Q: The target is an ATP-binding protein from Actinomycetes: MTEQTGTRELEEITSDDTLEHVHALLADLLRTCPVGDMDAMQFELALAEIGANIIEHARDGSTVHLRLEVEVTPDRIEARYRDDGHPARVDLDAVSLPEDVAERGRGLAIAVRVLDELSYRRSDGHNLWRLVRNRTA

The starting nanobody, numbered sequentially along its chain, is: QVQLVESGGGLVQPGGSLRLSCAASGSTSGINLMGWYRQAPGEQRESVASMTYDGTENYADSVKGRFTISRDNAKNTVALQMNSLKPEDTAVYYCHALRTEEEEERSYWGQGTQVTVSS

Modelled complex:
């Protein structure tokens, strides 16, 4: 059954447990809205890498409020992160270079490689991330 | 929105050459990095070559000296000249672009074009 749709969301102050909660949220959604194994695994990896970036940014001592929405549709898996931390120092250009040239592996390089859409924007005091993986039929 | 359309793939003998082209259309201002990824069956997508708006070229070690990337900023096109092709170069090649506009960075992909190097 590949025609199922579902949504889950999470909103909390970031902590050492937040990534575990992100994984649990996705697992619960995928239990009710199954997708292909490769799509699920790759999306979870990207979702966790972006989440880890947000949580690491919060370790500068500020309180960071995180909101995550994840949606499964017949066509795709989509997530949107929103946090009120400092602007992320994102350089998708640097992590999109050939692996042999990149100075340091970062989780963002993985997210770029496995997602069909990835964007980051800073707006009105918030960091906004959008992650999309198209589903294989 | 940016659309990327690849062309130029095909079947070629080992040692042969192909030229891939990718045209970007839509909201193309702010495209900073353009490049090529490839994915062989059962493997992860990997970056092959990239070029910045100002002309800085980067290549994976496996293709250095054989592949040449070029870019026409006025036409928003990027091309990959592939020489001395090997069976190991067989893959779907994807055009990739990063656009930065109004504090947003966004990744875009083409649909892919098949390159098959058959002996």
């Amino acid at each position: 059954m590949t025609e199922q749709t579902g949504t889950r969301e999470l909103e909390e102050i970031t902590s050492d447990d937040t990534l575990e909660h992100v994984h649990a949220l996705l697992a619960d959604l995928l239990r009710t809205c199954p997708v292909g194994d490769m799509d699920a695994m790759q999306f979870e990896l990207a979702l966790a890498e972006i989440g880890a970036n947000i949580i690491e940014h919060a370790r500068d001592g500020s309180t960071v409020h995180l909101r995550l929405e994840v949606e499964v549709t017949p066509d795709r898996i989509e997530a949107r992160y929103r946090d009120d931390g400092h602007p992320a120092r994102v350089d998708l250009d640097a992590v999109s270079l050939p692996e042999d040239v990149a100075e340091r592996g970062r989780g963002l390089a993985i997210a770029v490689r496995v997602l069909d859409e990835l964007s980051y924007r800073r707006s009105d005091g918030h960091n906004l991330w959008r992650l999309v993986r198209n589903r294989t039929a | 929105q940016v659309q990327l359309v690849e062309s130029g793939g095909g079947l070629v003998q080992p040692g042969g050459s192909l030229r891939l082209s990718c045209a970007a259309s839509g909201s193309t201002s702010g495209i900073n990095l353009m490049g090529w990824y490839r994915q062989a069956p059962g493997e992860q997508r990997e970056s092959v070559a990239s070029m910045t708006y100002d002309g800085t070229e980067n290549y994976a070690d496996s293709v250095k000296g054989r592949f040449t990337i070029s870019r026409d900023n006025a036409k928003n096109t990027v091309a990959l000249q592939m020489n001395s092709l090997k069976p190991e170069d067989t893959a779907v090649y994807y055009c990739h672009a990063l656009r930065t506009e109004e504090e947003e960075e966004r990744s875009y992909w083409g649909q892919g074009t098949q390159v098959t190097v058959s002996s």

A: All structures and binding effects here come from computation rather than measurement.

Q: The first round changes binder Glu104 to Asp in CDR3, where the glutamate rests against target Arg121. Is the variant expected to keep, gain or lose binding?

A: It is likely to lose a great deal, so the starting design remains the template. No reliable bound arrangement emerges. Aspartate keeps the charge but may be too short to reach the arginine.

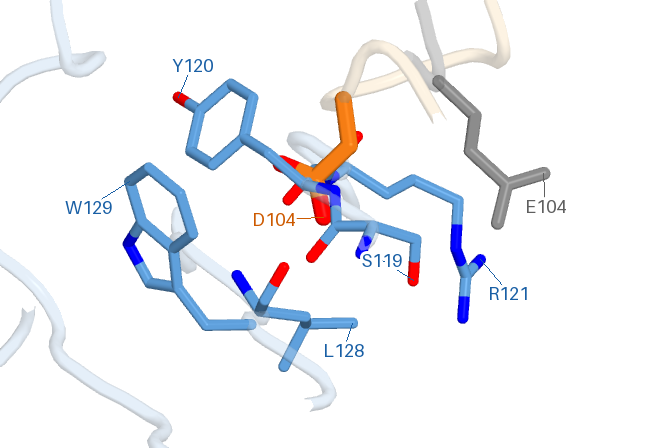
Glu104 to Asp, overlaid on the earlier pose near target Arg121, with the old side chain gray, the new one orange and target residues blue. These views use one predicted model apiece and draw its polar contacts as dashes; only those that persist from model to model count as bonds in the text.

Q: Next is Glu104 to Gln, at the same contact with target Arg121. Does it gain or lose affinity?

A: Predicted affinity falls sharply, again without a dependable pose. Glutamine keeps the length but is neutral, suggesting that charge matters too.

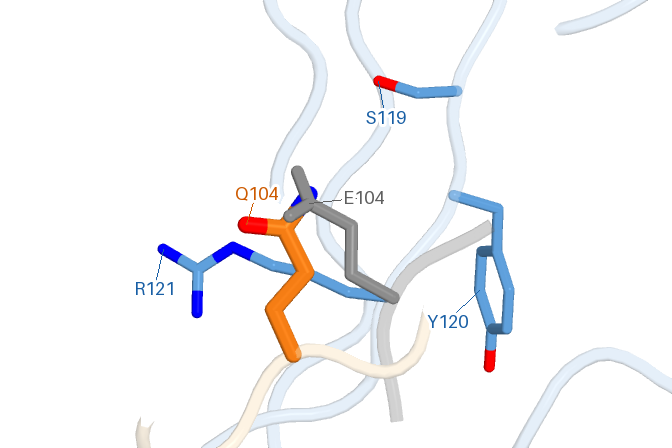
Glu104 to Gln, beside target Ser119, Tyr120 and Arg121.

Q: In CDR2, binder Asn58 touches target Leu97 and Pro98. What is the expected affinity change for Asn58 to Tyr?

A: An increase, and this becomes the template. Tyrosine keeps both contacts and adds target Val101, probably because its ring covers more of this nonpolar loop. Binder Glu105 also gains a hydrogen bond to the backbone of target Asp93.

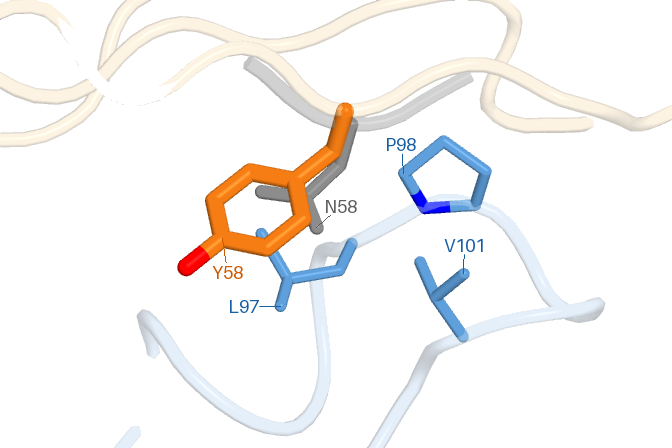
Asn58 to Tyr, with target Leu97, Pro98 and Val101.

Q: Binder Glu105 in CDR3 lies near the target's acidic Asp91 and Asp93, touches its Leu92, and hydrogen-bonds to its backbone at Leu92, Asp93 and Tyr120. Does Glu105 to Trp improve recognition?

A: Yes, predicted recognition improves, and the edit joins the template. Tryptophan keeps the backbone bond to target Tyr120 and nestles against target Val90, Leu108, Leu118, Tyr120 and Trp129. Trading charge repulsion for hydrophobic packing plausibly explains the gain.

The pose also shifts. Binder Tyr58 now hydrogen-bonds to target Asp93 and touches Ser96, binder Leu33 leaves target Asp93 and Leu97 for Val95, and binder Tyr37 loses its bond to the backbone of target Ser96.

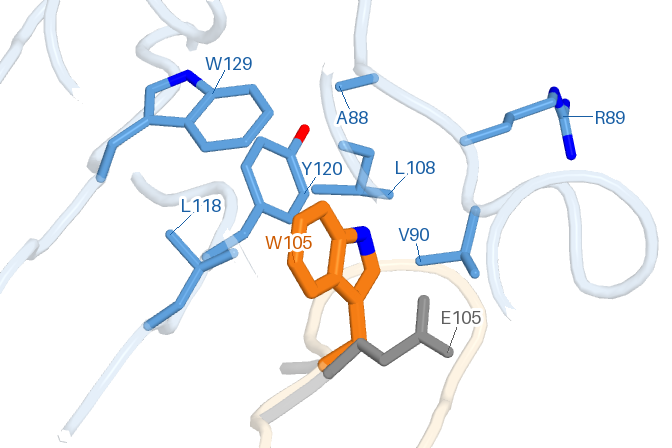
Glu105 to Trp, among target Val90, Leu108, Leu118, Tyr120 and Trp129.

Q: Binder Ser50 in CDR2 hydrogen-bonds to the backbone of target Ser96. Would Ser50 to Leu be an upgrade for binding?

A: No, a large predicted downgrade, with no convincing complex. Leucine's side chain cannot form hydrogen bonds, and its bulk may crowd the target's backbone.

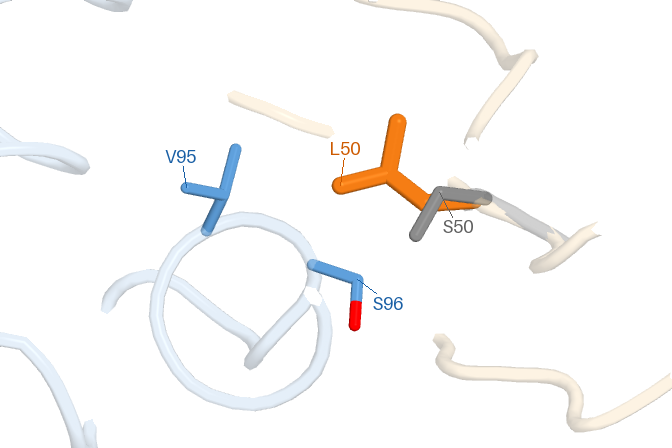
Ser50 to Leu, overlaid on the earlier pose near target Val95 and Ser96.

Q: Binder Arg106 in CDR3 forms a salt bridge with target Glu117, touches its Ser119 and sits near its like-charged Arg130. Should Arg106 to Tyr keep, gain or lose binding?

A: It is likely to lose heavily, and the binder's placement becomes uncertain. Losing the salt bridge may cost more than relieving the repulsion saves.

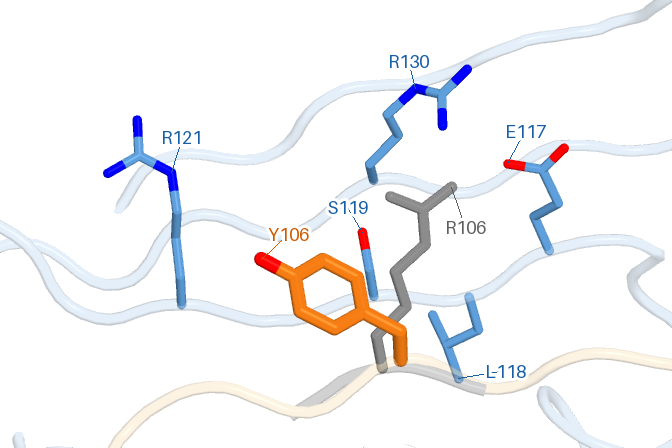
Arg106 to Tyr, with target Glu117, Ser119 and Arg130.

Q: In CDR1, binder Leu33 leans on target Val95 and Ser96. Does Leu33 to Gly gain or lose affinity?

A: It loses much of its computed affinity, and no trustworthy pose results. Glycine removes the side-chain packing and may also loosen the loop.

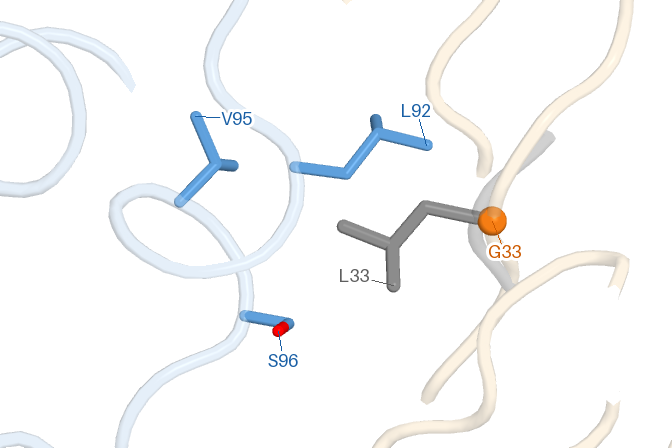
Leu33 to Gly, overlaid on the earlier pose near target Leu92, Val95 and Ser96.

Q: What affinity change is expected from Leu33 to Ile, at that same contact with target Val95 and Ser96?

A: None to speak of, so the template keeps leucine. Isoleucine touches target Leu92 and Val95, while binder Ser47 picks up target Pro98. A similarly sized hydrophobic side chain seems to serve equally well.

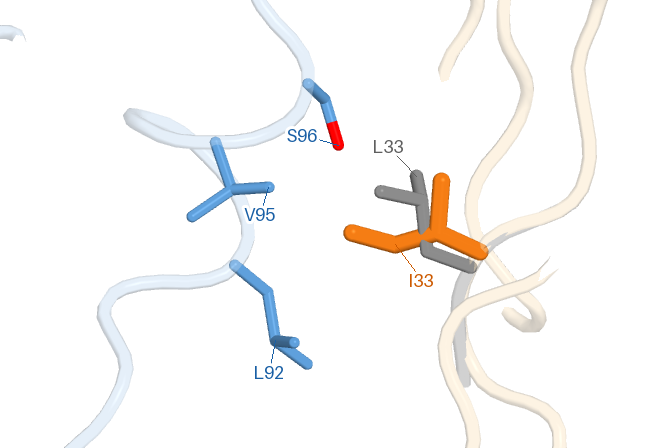
Leu33 to Ile, beside target Leu92, Val95 and Ser96.

Q: Binder Thr52 in CDR2 only grazes target Ser96. Does Thr52 to Lys confer better recognition?

A: Yes, modelled recognition improves, and the template takes the edit. Lysine forms a salt bridge with target Asp93, apparently supplying reach and charge that threonine lacks.

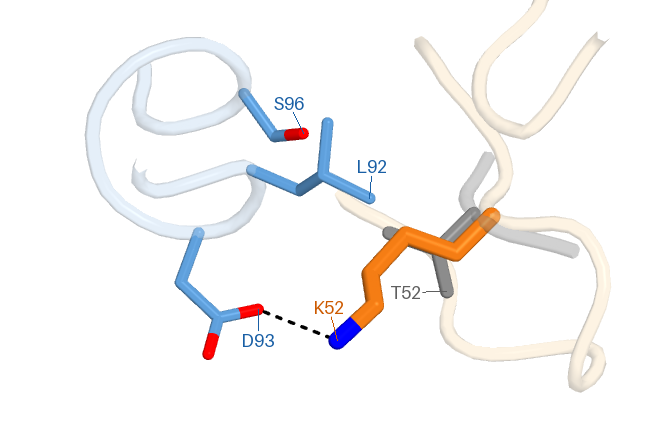
Thr52 to Lys, with target Leu92, Asp93 and Ser96.

Q: Its CDR2 neighbour Tyr53 makes no consistent contact with the target. Would Tyr53 to Arg be an upgrade?

A: No, the prediction is more of a wash, and tyrosine stays. Arginine finds no lasting partner either, which probably explains the indifference.

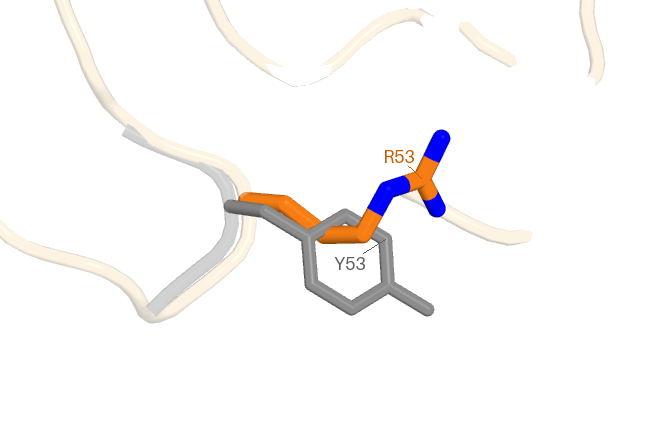
Tyr53 to Arg, with no target residue close enough to draw.

Q: Binder Trp105 contacts target Val90, Leu108, Leu118, Tyr120 and Trp129. Is Trp105 to Val expected to keep, gain or lose binding?

A: It is likely to lose binding. The backbone bond survives, but valine reaches only target Val90 and Tyr120, presumably leaving much of the hydrophobic patch uncovered.

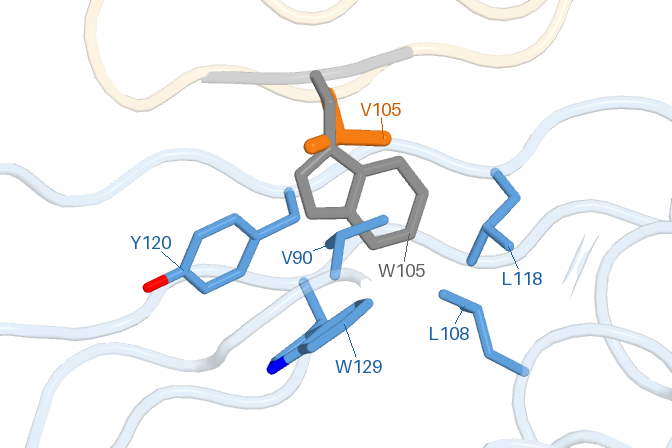
Trp105 to Val, among target Val90, Leu108, Leu118, Tyr120 and Trp129.

Q: Trp105 to Tyr puts a different aromatic ring on that patch. Does it gain or lose affinity?

A: It loses predicted affinity. Tyrosine retains the backbone bond and most contacts but misses target Leu118. Its smaller ring and polar hydroxyl may fit this surface less well.

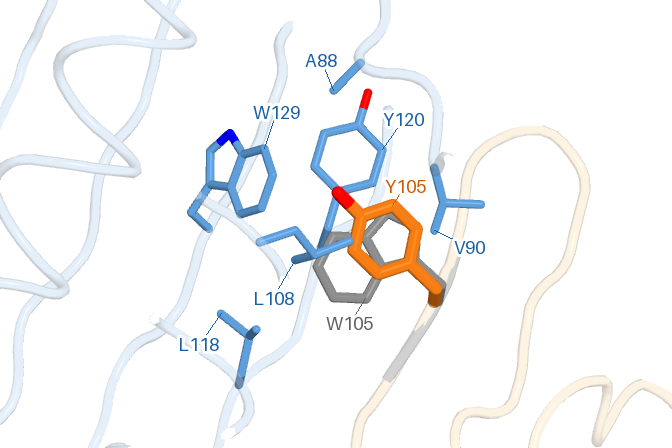
Trp105 to Tyr, with target Val90, Leu108, Leu118, Tyr120 and Trp129.

Q: Binder Lys52 pairs with target Asp93. What is the expected affinity change for Lys52 to Arg?

A: A large decrease. Arginine holds no stable target contact, the pose shifts, and binder Glu104 loses touch with target Arg121. Positive charge alone seems insufficient; the broader guanidinium group may not fit where lysine's amine does.

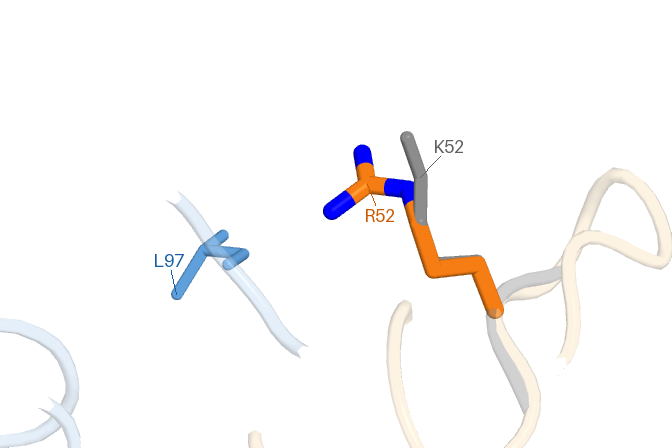
Lys52 to Arg near target Leu97, with the old binder overlaid on the new pose.

Q: Returning to binder Trp105 and its hydrophobic patch around target Tyr120, does Trp105 to Leu improve recognition?

A: No, predicted recognition worsens. Leucine keeps the backbone bond but packs against only target Val90 and Leu118. New contacts from binder Leu33 to target Ser96 and binder Glu103 to target Pro87 do not make up the difference. As with valine and tyrosine, the likely shortfall is coverage.

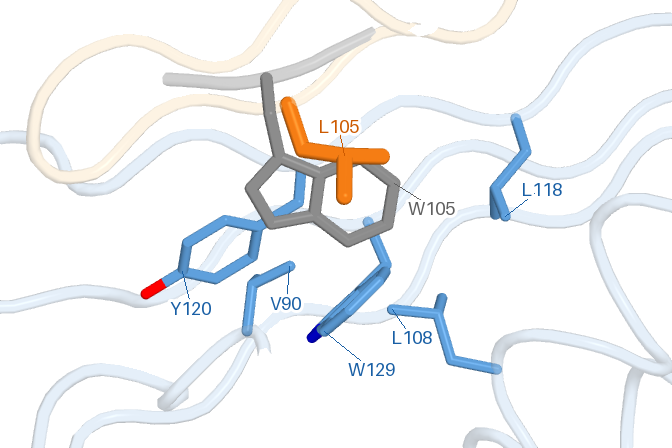
Trp105 to Leu, among target Val90, Leu108, Leu118, Tyr120 and Trp129.

Q: In the template, binder Glu104 still rests against target Arg121. Would Glu104 to Thr be an upgrade?

A: No, a severe computed downgrade. The binder adopts a different pose, with threonine touching target Glu117 and hydrogen-bonding to target Ser119. Together with aspartate and glutamine, this suggests the position needs both length and negative charge.

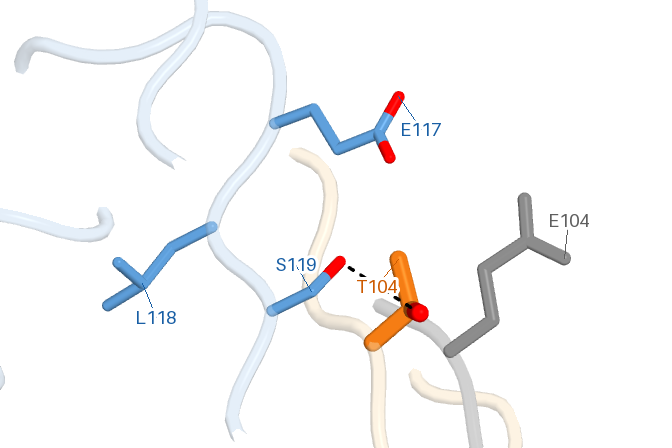
Glu104 to Thr near target Glu117, Leu118 and Ser119, with the old binder overlaid on the new pose.

Q: Binder Asn32 in CDR1 just brushes target Leu92. Should Asn32 to Met keep, gain or lose binding?

A: It is likely to lose a great deal, with no well-defined binding mode. So faint an original contact does not explain the loss.

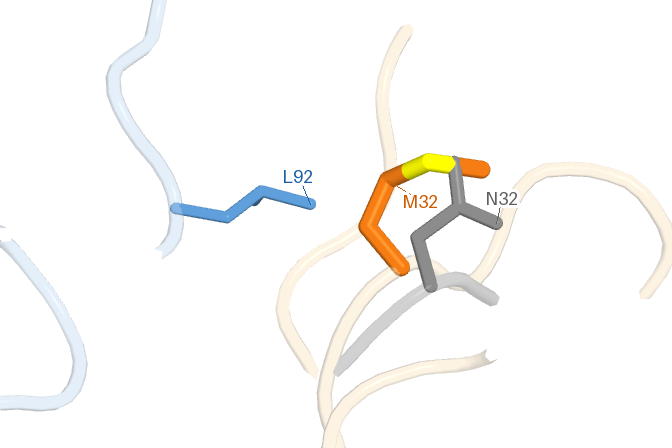
Asn32 to Met, overlaid on the earlier pose near target Leu92.

Q: Which design comes out best overall?

A: The template carrying Asn58 to Tyr, Glu105 to Trp and Thr52 to Lys, which is predicted to bind far better than the start: QVQLVESGGGLVQPGGSLRLSCAASGSTSGINLMGWYRQAPGEQRESVASMKYDGTEYYADSVKGRFTISRDNAKNTVALQMNSLKPEDTAVYYCHALRTEEEEWRSYWGQGTQVTVSS

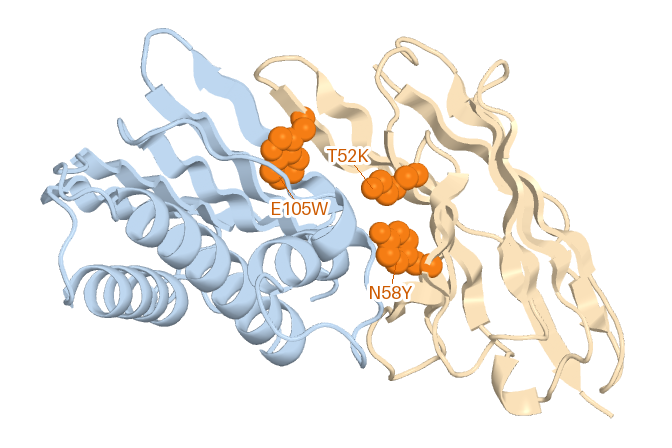
The final complex, with the target pale blue, the binder pale orange and the changed side chains as orange spheres.

Q: What does this target want from a binder?

A: The predictions favor a CDR3 that pairs backbone to backbone with a target strand, binder Glu103, Trp105 and Ser107 bonding to target Arg122, Tyr120 and Leu118 respectively. Along it, tryptophan suits position 105 best, covering the hydrophobic patch, and glutamate suits 104, beside target Arg121. Arginine is preferred to tyrosine at 106, although in the final model it touches target Ser119 without the earlier salt bridge. Binder Trp109, never edited, adds framework packing against target Val112 and Asp116.

In CDR2, they favor lysine at 52 for a salt bridge to target Asp93, and tyrosine at 58 to hydrogen-bond to that same aspartate while lying against target Ser96 and Leu97. In CDR1, position 33 accepts leucine or isoleucine.

They argue against smaller or acidic side chains at binder position 105, leucine at 50, glycine at 33 and methionine at 32. Even edits that preserve charge, Glu104 to Asp and Lys52 to Arg, carry large predicted costs, so side-chain length and shape appear to matter alongside charge.